# A nanobody against the histidine kinase FilI

A loop phenylalanine, set between an arginine and a tryptophan, was the most distinctive residue of the site. It belonged to FilI, the methanogenesis regulatory histidine kinase of Methanothrix harundinacea, which served as the target for a 121-residue nanobody.

Target sequence, possibly a single domain: RDRLLSASAAASYSLLVNYDIDQIIIDVLQLLGEAVEADRAYIFENQTVDGEVLMSQRYEWTKGEVEPQINNPVLQSLPYHPDSSTFYEIISRGRPYVGLVKDLPESERAYLAPQGIVSILIVPIFVEDRLWGFIGFDDCHRERFWSNGEISVLQVAAGSIGGAFIR

Starting nanobody: DVQLVESGGGLVQPGGSLRLSCAASGFTFSRYAVGWFRQAPGKEREFIGAISGSGGSTYYAVSEKGRFTISRDNSKNTLYLQMNSLRPEDTAVYYCAASYYWTDSYDYDYWGQGTLVTVSS

Modelled complex:
């Protein structure tokens, strides 16, 4: 908990004082991912094409031998499928998405299980009242529950990341 | 039509035990994660713990370690909280809550009205 608060403060400061956004975001993902003891930390960015919102993975940090997903073409221009999945409805309203992959609907398991994810935490990133994307954390080994304290700190960090993307 | 109704609260002496129940109706209980919260007078609502829709995974707040046990019976649409070794600081209104996804402790979709537990000599 103290590790996560310290990591969030350091991440927010780095985002404020540095302008090389790509490298700083990767460093922030490592800092936060290590503090919450995740196996992956990543950022997806939304884009609108012909009125449809699509998500694409832009940044990733992985712990040790965990399989990276940054080069997985399935995670580029991926639709949210709002008619068959409630994921978009949850995060577009500003709520974190927290789940055990085995307990999720099939539509969501289809994208998460092949990545080896056991437990997932997603925190939305808003820029100017729009869902810009999200930051995500995976546990690929345990049916981990993400505490409200961890989630609250990461929501603040997501706000700092959104602020950096405005600049 | 969604209802969550807690029962089993009451007055208990320190060191005693209580079992709270939460009866659910109006939704598919087994698809929802369910949890227990409490609110002491003048304090913020506090997360106690949660159990996944299937019942395969549980999580407890660190402060409740070892004294409370959450379980569910999906055939009876009922969530339980077994509380042992009760202390006066456990005096609170206890709420059950449900979420369609395995979410954090404050964004649950449905809430019960609560049952009062008083721990006093």
């Amino acid at each position: 908990r103290d590790r996560l608060l310290s990591a969030s403060a350091a991440a927010s400061y780095s985002l404020l004082v540095n302008y090389d956004i790509d490298q700083i975001i990767i460093d922030v993902l490592q800092l936060l991912g290590e503090a919450v003891e995740a196996d992956r930390a990543y950022i997806f960015e939304n884009q609108t094409v012909d009125g449809e919102v699509l998500m694409s993975q832009r940044y990733e940090w992985t712990k040790g031998e965990v399989e990276p997903q940054i080069n997985n073409p399935v995670l580029q221009s991926l639709p949210y499928h709002p008619d068959s999945s409630t994921f978009y409805e949850i995060i577009s309203r500003g709520r974190p998405y927290v789940g055990l992959v085995k307990d999720l609907p099939e539509s969501e398991r289809a994208y998460l299980a092949p990545q080896g994810i056991v437990s997932i935490l997603i925190v939305p990133i808003f820029v100017e009242d729009r869902l810009w994307g999200f930051i995500g954390f995976d546990d690929c080994h345990r049916e981990r529950f993400w505490s409200n304290g961890e989630i609250s700190v990461l929501q603040v960090a997501a706000g700092s990341i959104g602020g950096a993307f405005i600049r | 039509d969604v209802q969550l109704v807690e029962s089993g609260g009451g007055l208990v002496q320190p060191g005693g035990s209580l079992r709270l129940s939460c009866a659910a109706s109006g939704f598919t209980f087994s698809r929802y994660a369910v949890g227990w919260f409490r609110q002491a007078p003048g304090k913020e609502r506090e997360f106690i713990g949660a159990i996944s829709g299937s019942g395969g995974s549980t999580y407890y707040a660190v402060s409740e370690k070892g004294r409370f046990t959450i379980s569910r019976d999906n055939s009876k649409n009922t969530l339980y909280l077994q509380m042992n070794s009760l202390r006066p600081e456990d005096t609170a209104v206890y709420y059950c809550a449900a979420s369609y996804y395995w979410t954090d402790s404050y964004d649950y979709d449905y809430w019960g009205q609560g049952t009062l537990v008083t721990v006093s000599s």

All structures and binding outcomes here were computed rather than measured. Numbering ran sequentially along each chain, without an antibody scheme. Every mutation was made in the binder, and each variant was compared with the reference, the best design up to that point. The first reference, the starting nanobody, could not be placed reliably on FilI.

## D109E

D109E left the predicted hold on the target as poor as it was. The mutation lengthened an acidic CDR3 side chain while keeping its charge. Neither design settled into a credible pose, so there were no contacts to compare, and the reference stayed.

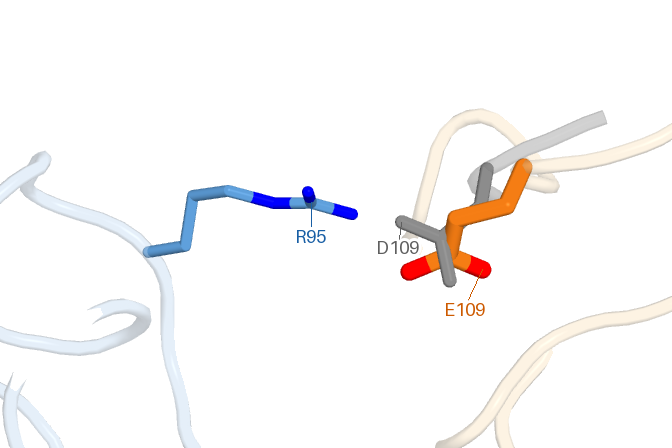
D109E, with the old side chain in gray, the new one in orange and target R95 in blue. These views use one predicted model apiece and draw its polar contacts as dashes; the text goes by what most predictions agree on, which may be fewer bonds.

## G53T, S57R and S105Y

When G53T, S57R and S105Y were applied, binding was expected to remain equally poor. Larger side chains at two CDR2 positions and one in CDR3 still produced no dependable complex, and the variant was dropped.

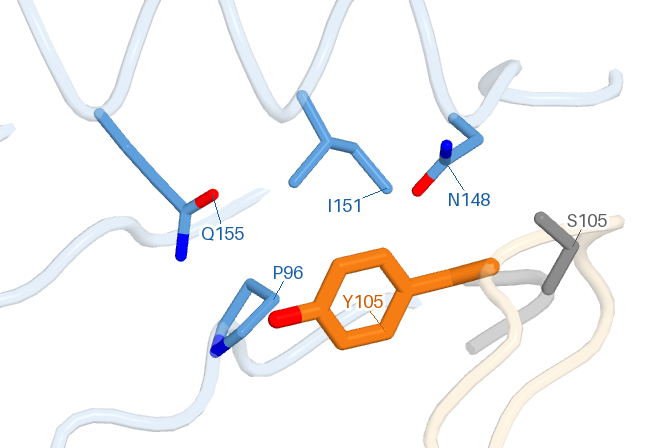
S105Y with target P96, N148, I151 and Q155.

## S57R and S105L

The sequence containing S57R and S105L was predicted to bind as poorly as the reference. With a positive charge in CDR2 and an aliphatic side chain in CDR3, the binder's placement remained uncertain. Neither mutation was kept.

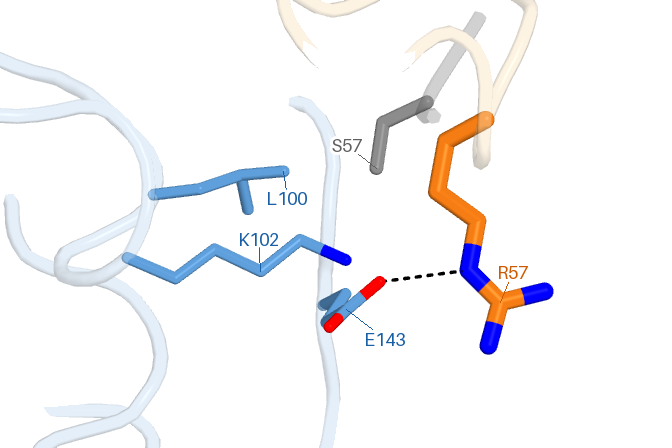
S57R with target L100, K102 and E143.

## S105Y

The S105Y variant bound far better in the model and became the reference. The binder now had a defined pose, in which its Y105 lay against target P96 and the helical residues N148, I151 and Q155, hydrogen-bonding to Q155.

Tyrosine probably suited this partly polar patch because its ring could cover proline and isoleucine while its hydroxyl reached much farther than serine's. The same mutation had brought no gain alongside G53T and S57R, suggesting that one or both had masked it.

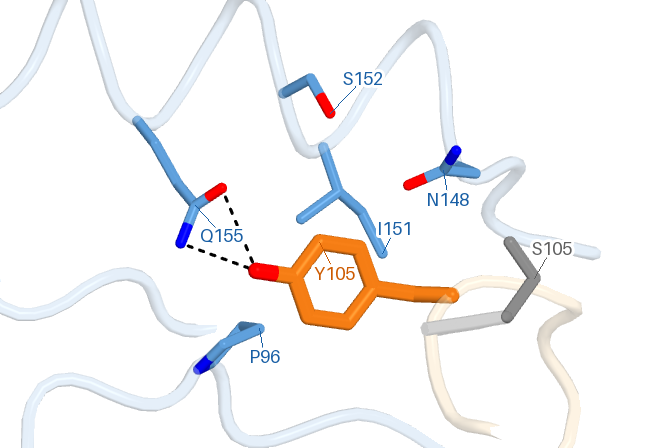
S105Y with target P96, N148, I151, S152 and Q155.

## G53T

As for G53T, it gave far looser predicted binding and was discarded. Binder G53, in CDR2, had only grazed target D103, yet with threonine the complex lost its defined pose. A branched side chain might have restricted the loop in this particular sequence, but the contacts did not explain so large a loss.

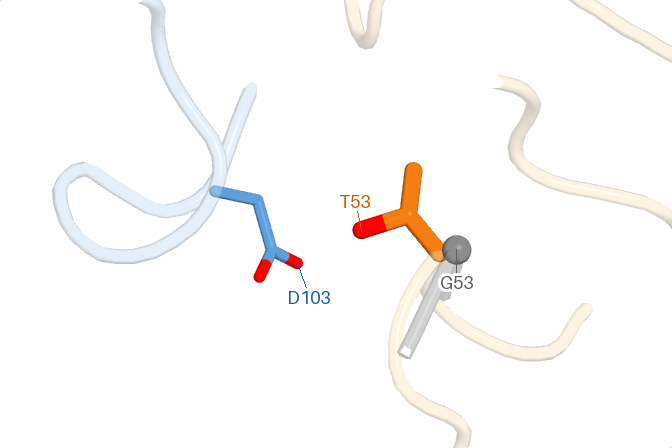
G53T with target D103, the old binder laid onto the new pose.

## S52T, G53T and Y100R

Predicted binding after S52T, G53T and Y100R was about unchanged, and the reference stayed. Binder S52 had skimmed target L100 and E143, whereas T52 rested on L100. Binder T53 lay against target D103 and hydrogen-bonded to it. In CDR3, Y100 had leaned on target P105, but R100 found no lasting partner.

Gains and losses may have cancelled. Threonine at position 53 was evidently tolerated here, so its effect seemed to depend on the accompanying mutations.

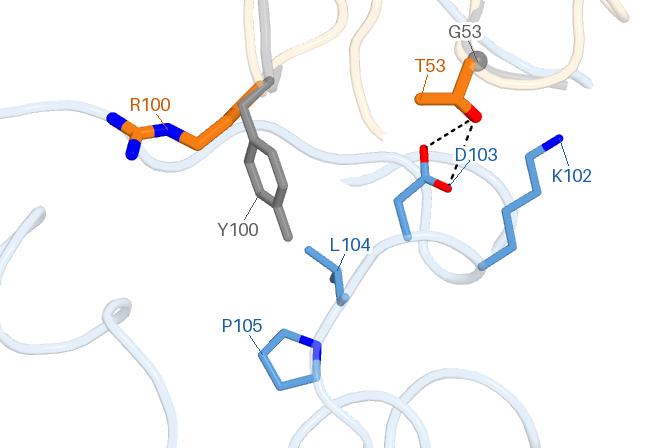
Y100R and G53T with target K102, D103, L104 and P105.

## W102E, T103F and Y105H

W102E, T103F and Y105H left the modelled hold far looser and were rejected. In the reference, binder W102 had covered target L100 and F145 and hydrogen-bonded to the backbone of E143. Binder T103 had met target V98 and bonded to the backbone of W146, while binder Y105 occupied the helical patch.

The variant had no reliable pose. A charge facing nonpolar residues, the loss of threonine's hydroxyl and a smaller ring at 105 were all plausible causes, but they could not be separated.

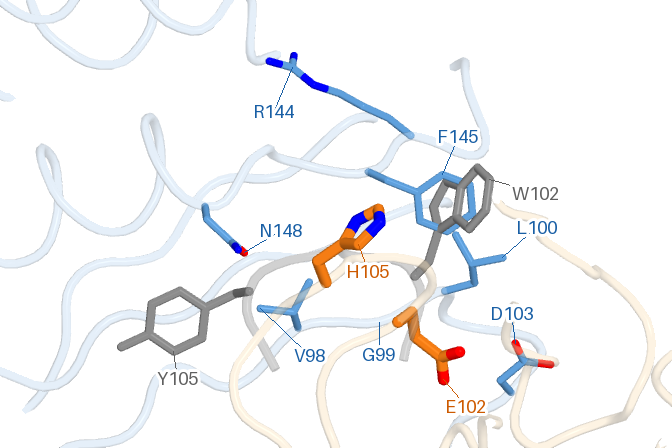
W102E and Y105H with target V98, L100, D103, R144, F145 and N148.

## R31Y, G53T and Y100R

With R31Y, G53T and Y100R applied, binding was expected to strengthen, and all three entered the reference. Binder T53 again replaced glycine's glancing contact with close packing and a hydrogen bond to target D103. In CDR1, R31 had brushed that aspartate, whereas Y31 made no sustained contact. Binder R100 gave up tyrosine's contact with target P105 and just reached D103.

A hydroxyl suited the carboxylate, but that bond had appeared before without a net gain, so no single mutation could take the credit. Both variants that accommodated T53 carried R100, hinting that the positions were coupled.

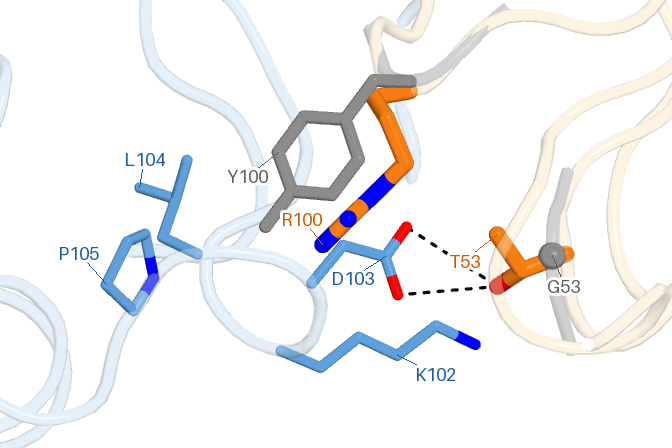
Y100R and G53T beside target K102, D103, L104 and P105.

## T53R, D104M and Y105E

The sequence containing T53R, D104M and Y105E was computed to bind far more loosely and was set aside. No trustworthy pose remained. Binder T53 had bonded to target D103, and binder D104 had sat against target F145 and N148, hydrogen-bonding to the latter's backbone. Methionine was probably a poor substitute for that polar side chain, and glutamate at 105 offered no ring to cover target P96 and I151. Any of the three could have contributed.

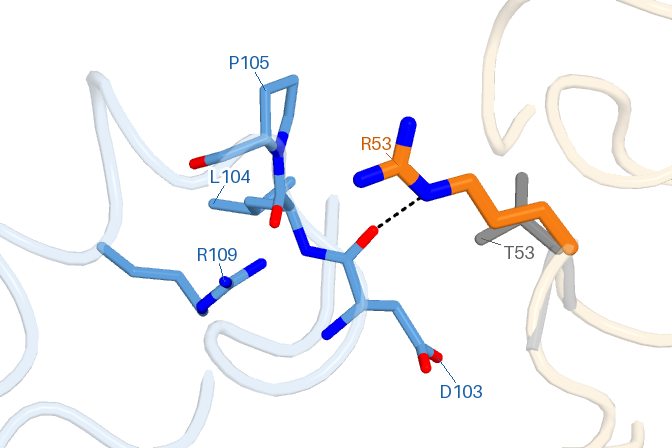
T53R with target D103, L104, P105 and R109, the old binder laid onto the new pose.

## A33H

The A33H variant was predicted to bind better and became the reference. Binder A33, in CDR1, had made no persistent contact, whereas histidine reached target L100 and hydrogen-bonded to target D103. Its ring offered both a flat face for the leucine and a donor for the carboxylate.

These gains apparently outweighed losses in CDR2, where T53 gave up its bond and packing with target D103, and S54 its bond to target K102.

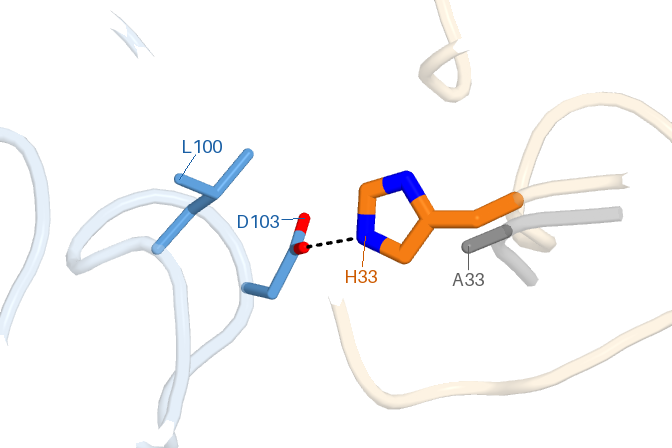
A33H with target L100 and D103.

## Y31R, H33A and S57T

In the case of Y31R, H33A and S57T, modelled binding was looser, and the reference stood. Binder position 31 stayed out of steady contact, and T57 preserved serine's packing and hydrogen bond with target E143. Alanine at 33 lost target L100 and D103, while the earlier contacts of binder T53 and S54 returned. This reversed the preceding exchange, making histidine's removal the likeliest cause.

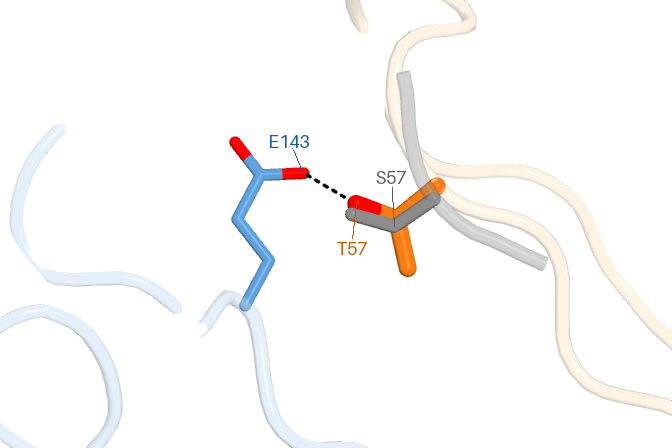
S57T with target E143.

## Y31R and H33T

Predicted binding after Y31R and H33T was slightly reduced, and neither was kept. Binder R31 touched target D103 only lightly, and T33 held neither of histidine's partners, probably for lack of reach. Renewed hydrogen bonds from binder T53 and S54 to target D103 and K102, respectively, may have softened the loss.

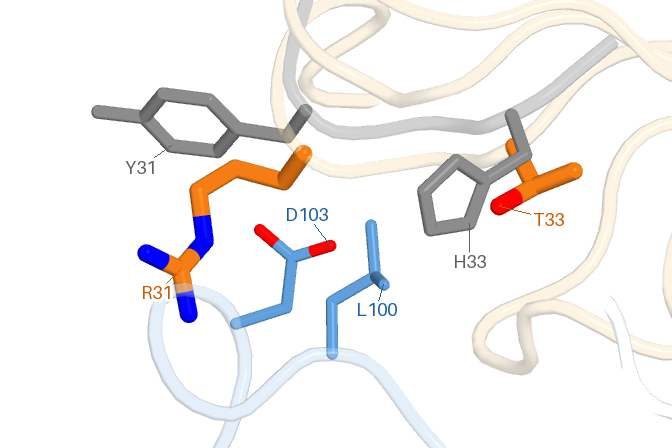
H33T and Y31R with target L100 and D103.

## Y31S and T53D

Y31S and T53D left the computed hold about as it was, so the reference remained. Neither residue at binder position 31 engaged the target steadily. Binder T53 had been at the fringe of target K102 and D103, whereas D53 formed a salt bridge with K102 but lay close to the like charges of target D103 and E143.

Binder W102 gained packing against target E143 as binder S57 lost it, and binder Y105 let go of target Q155. Repulsion and these shifts may have offset the salt bridge.

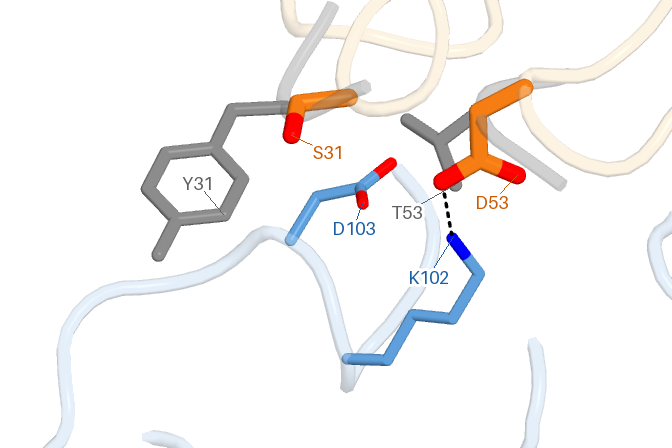
T53D and Y31S with target K102 and D103.

## D104Q and Y105I

When D104Q and Y105I were applied, binding was expected to weaken greatly, and the pair was discarded. Binder D104 had fitted against target F145, S147 and N148, with its bond to the N148 backbone, and binder Y105 had spanned the adjoining patch. The variant could not be placed with confidence. Glutamine's extra length and missing charge, or isoleucine's lack of a ring and hydroxyl, might have spoiled the fit.

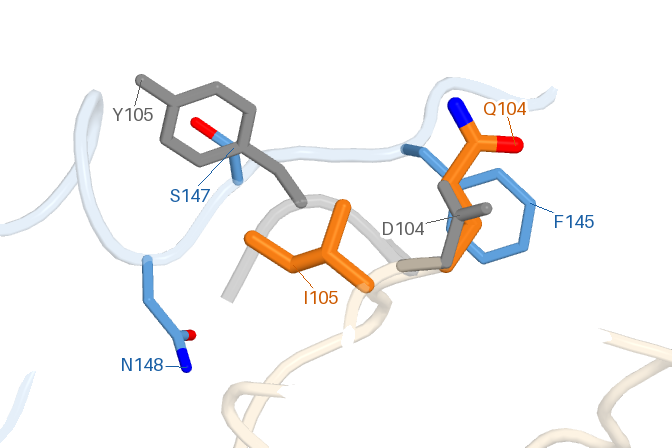
Y105I and D104Q with target F145, S147 and N148, the old binder laid onto the new pose.

## T53D and R100K

The sequence containing T53D and R100K bound slightly more tightly in the model and became the reference. Binder D53 again traded threonine's faint contacts for a salt bridge with target K102. Binder K100, like arginine, only skirted target D103, and binder S57 lost its packing against target E143.

This time D53 had target D103 as a close like charge but not E143. Less repulsion might have explained the small gain, although neither mutation was tested alone.

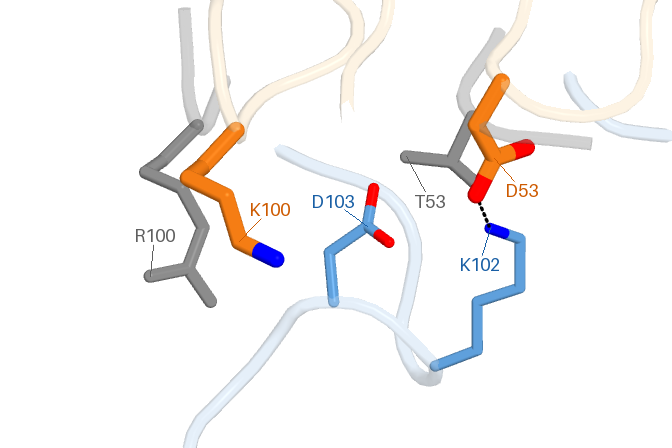
T53D and R100K with target K102 and D103.

## T103Y

The T103Y variant was predicted to bind far worse and was not kept. Tyrosine still lay against target V98 but lost threonine's hydrogen bond to the backbone of target W146. Binder Y106 also lost its packing and backbone bond with target V98, while binder Y101 gained contact with target D103. The bulky ring probably displaced CDR3 from a close fit that the small threonine had allowed.

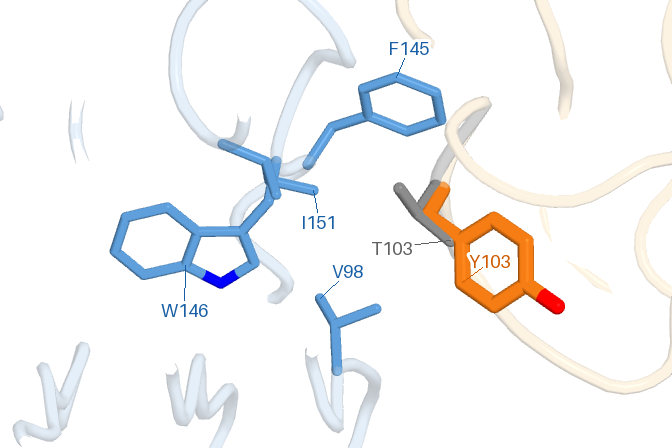
T103Y with target V98, F145, W146 and I151.

## The final design

The best design was the T53D and R100K variant, which differed from the start by R31Y, A33H, G53D, Y100K and S105Y. It was predicted to bind far better than the start, through a confidently modelled interface.

Final sequence: DVQLVESGGGLVQPGGSLRLSCAASGFTFSYYHVGWFRQAPGKEREFIGAISDSGGSTYYAVSEKGRFTISRDNSKNTLYLQMNSLRPEDTAVYYCAASKYWTDYYDYDYWGQGTLVTVSS

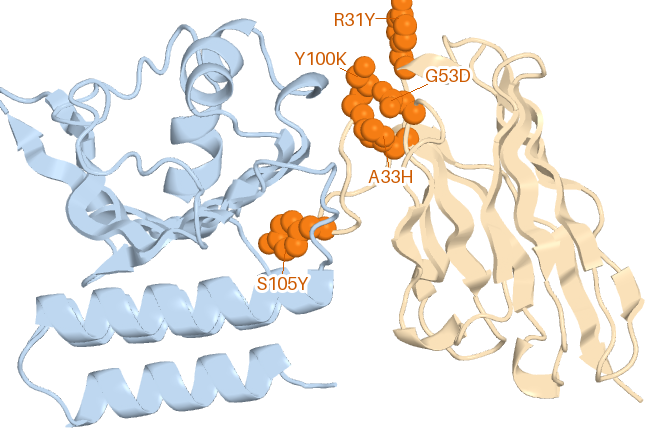
The final complex, with the target pale blue, the binder pale orange and the side chains that differ from the start as orange spheres.

## What FilI wanted from a binder

The predictions favored an interface carried by CDR3, with target F145 surrounded by binder W102 and D104, framework F47 and CDR2 Y59. Binder W102, T103, D104 and Y106 hydrogen-bonded to the target backbone, which argued for keeping aromatics at 102 and 106, a small hydroxyl-bearing residue at 103 and a short acid at 104. Tyrosine at 105 gave the largest isolated gain and covered target P96, N148 and I151, though its Q155 contact was absent from the final model.

Outside CDR3, the predictions favored a hydrogen-bonding ring at binder position 33 for target D103 and retained a small hydroxyl at 57 for target E143. More tentatively, they favored an acid at 53 facing target K102, provided it kept some distance from the neighboring acids. Binder positions 31 and 100 showed no clear preference.

The clearest thing to avoid was a bulky ring at binder position 103. Threonine at 53 was risky without accompanying changes, and every variant that altered W102, T103, D104 or Y105 bound far worse in the model.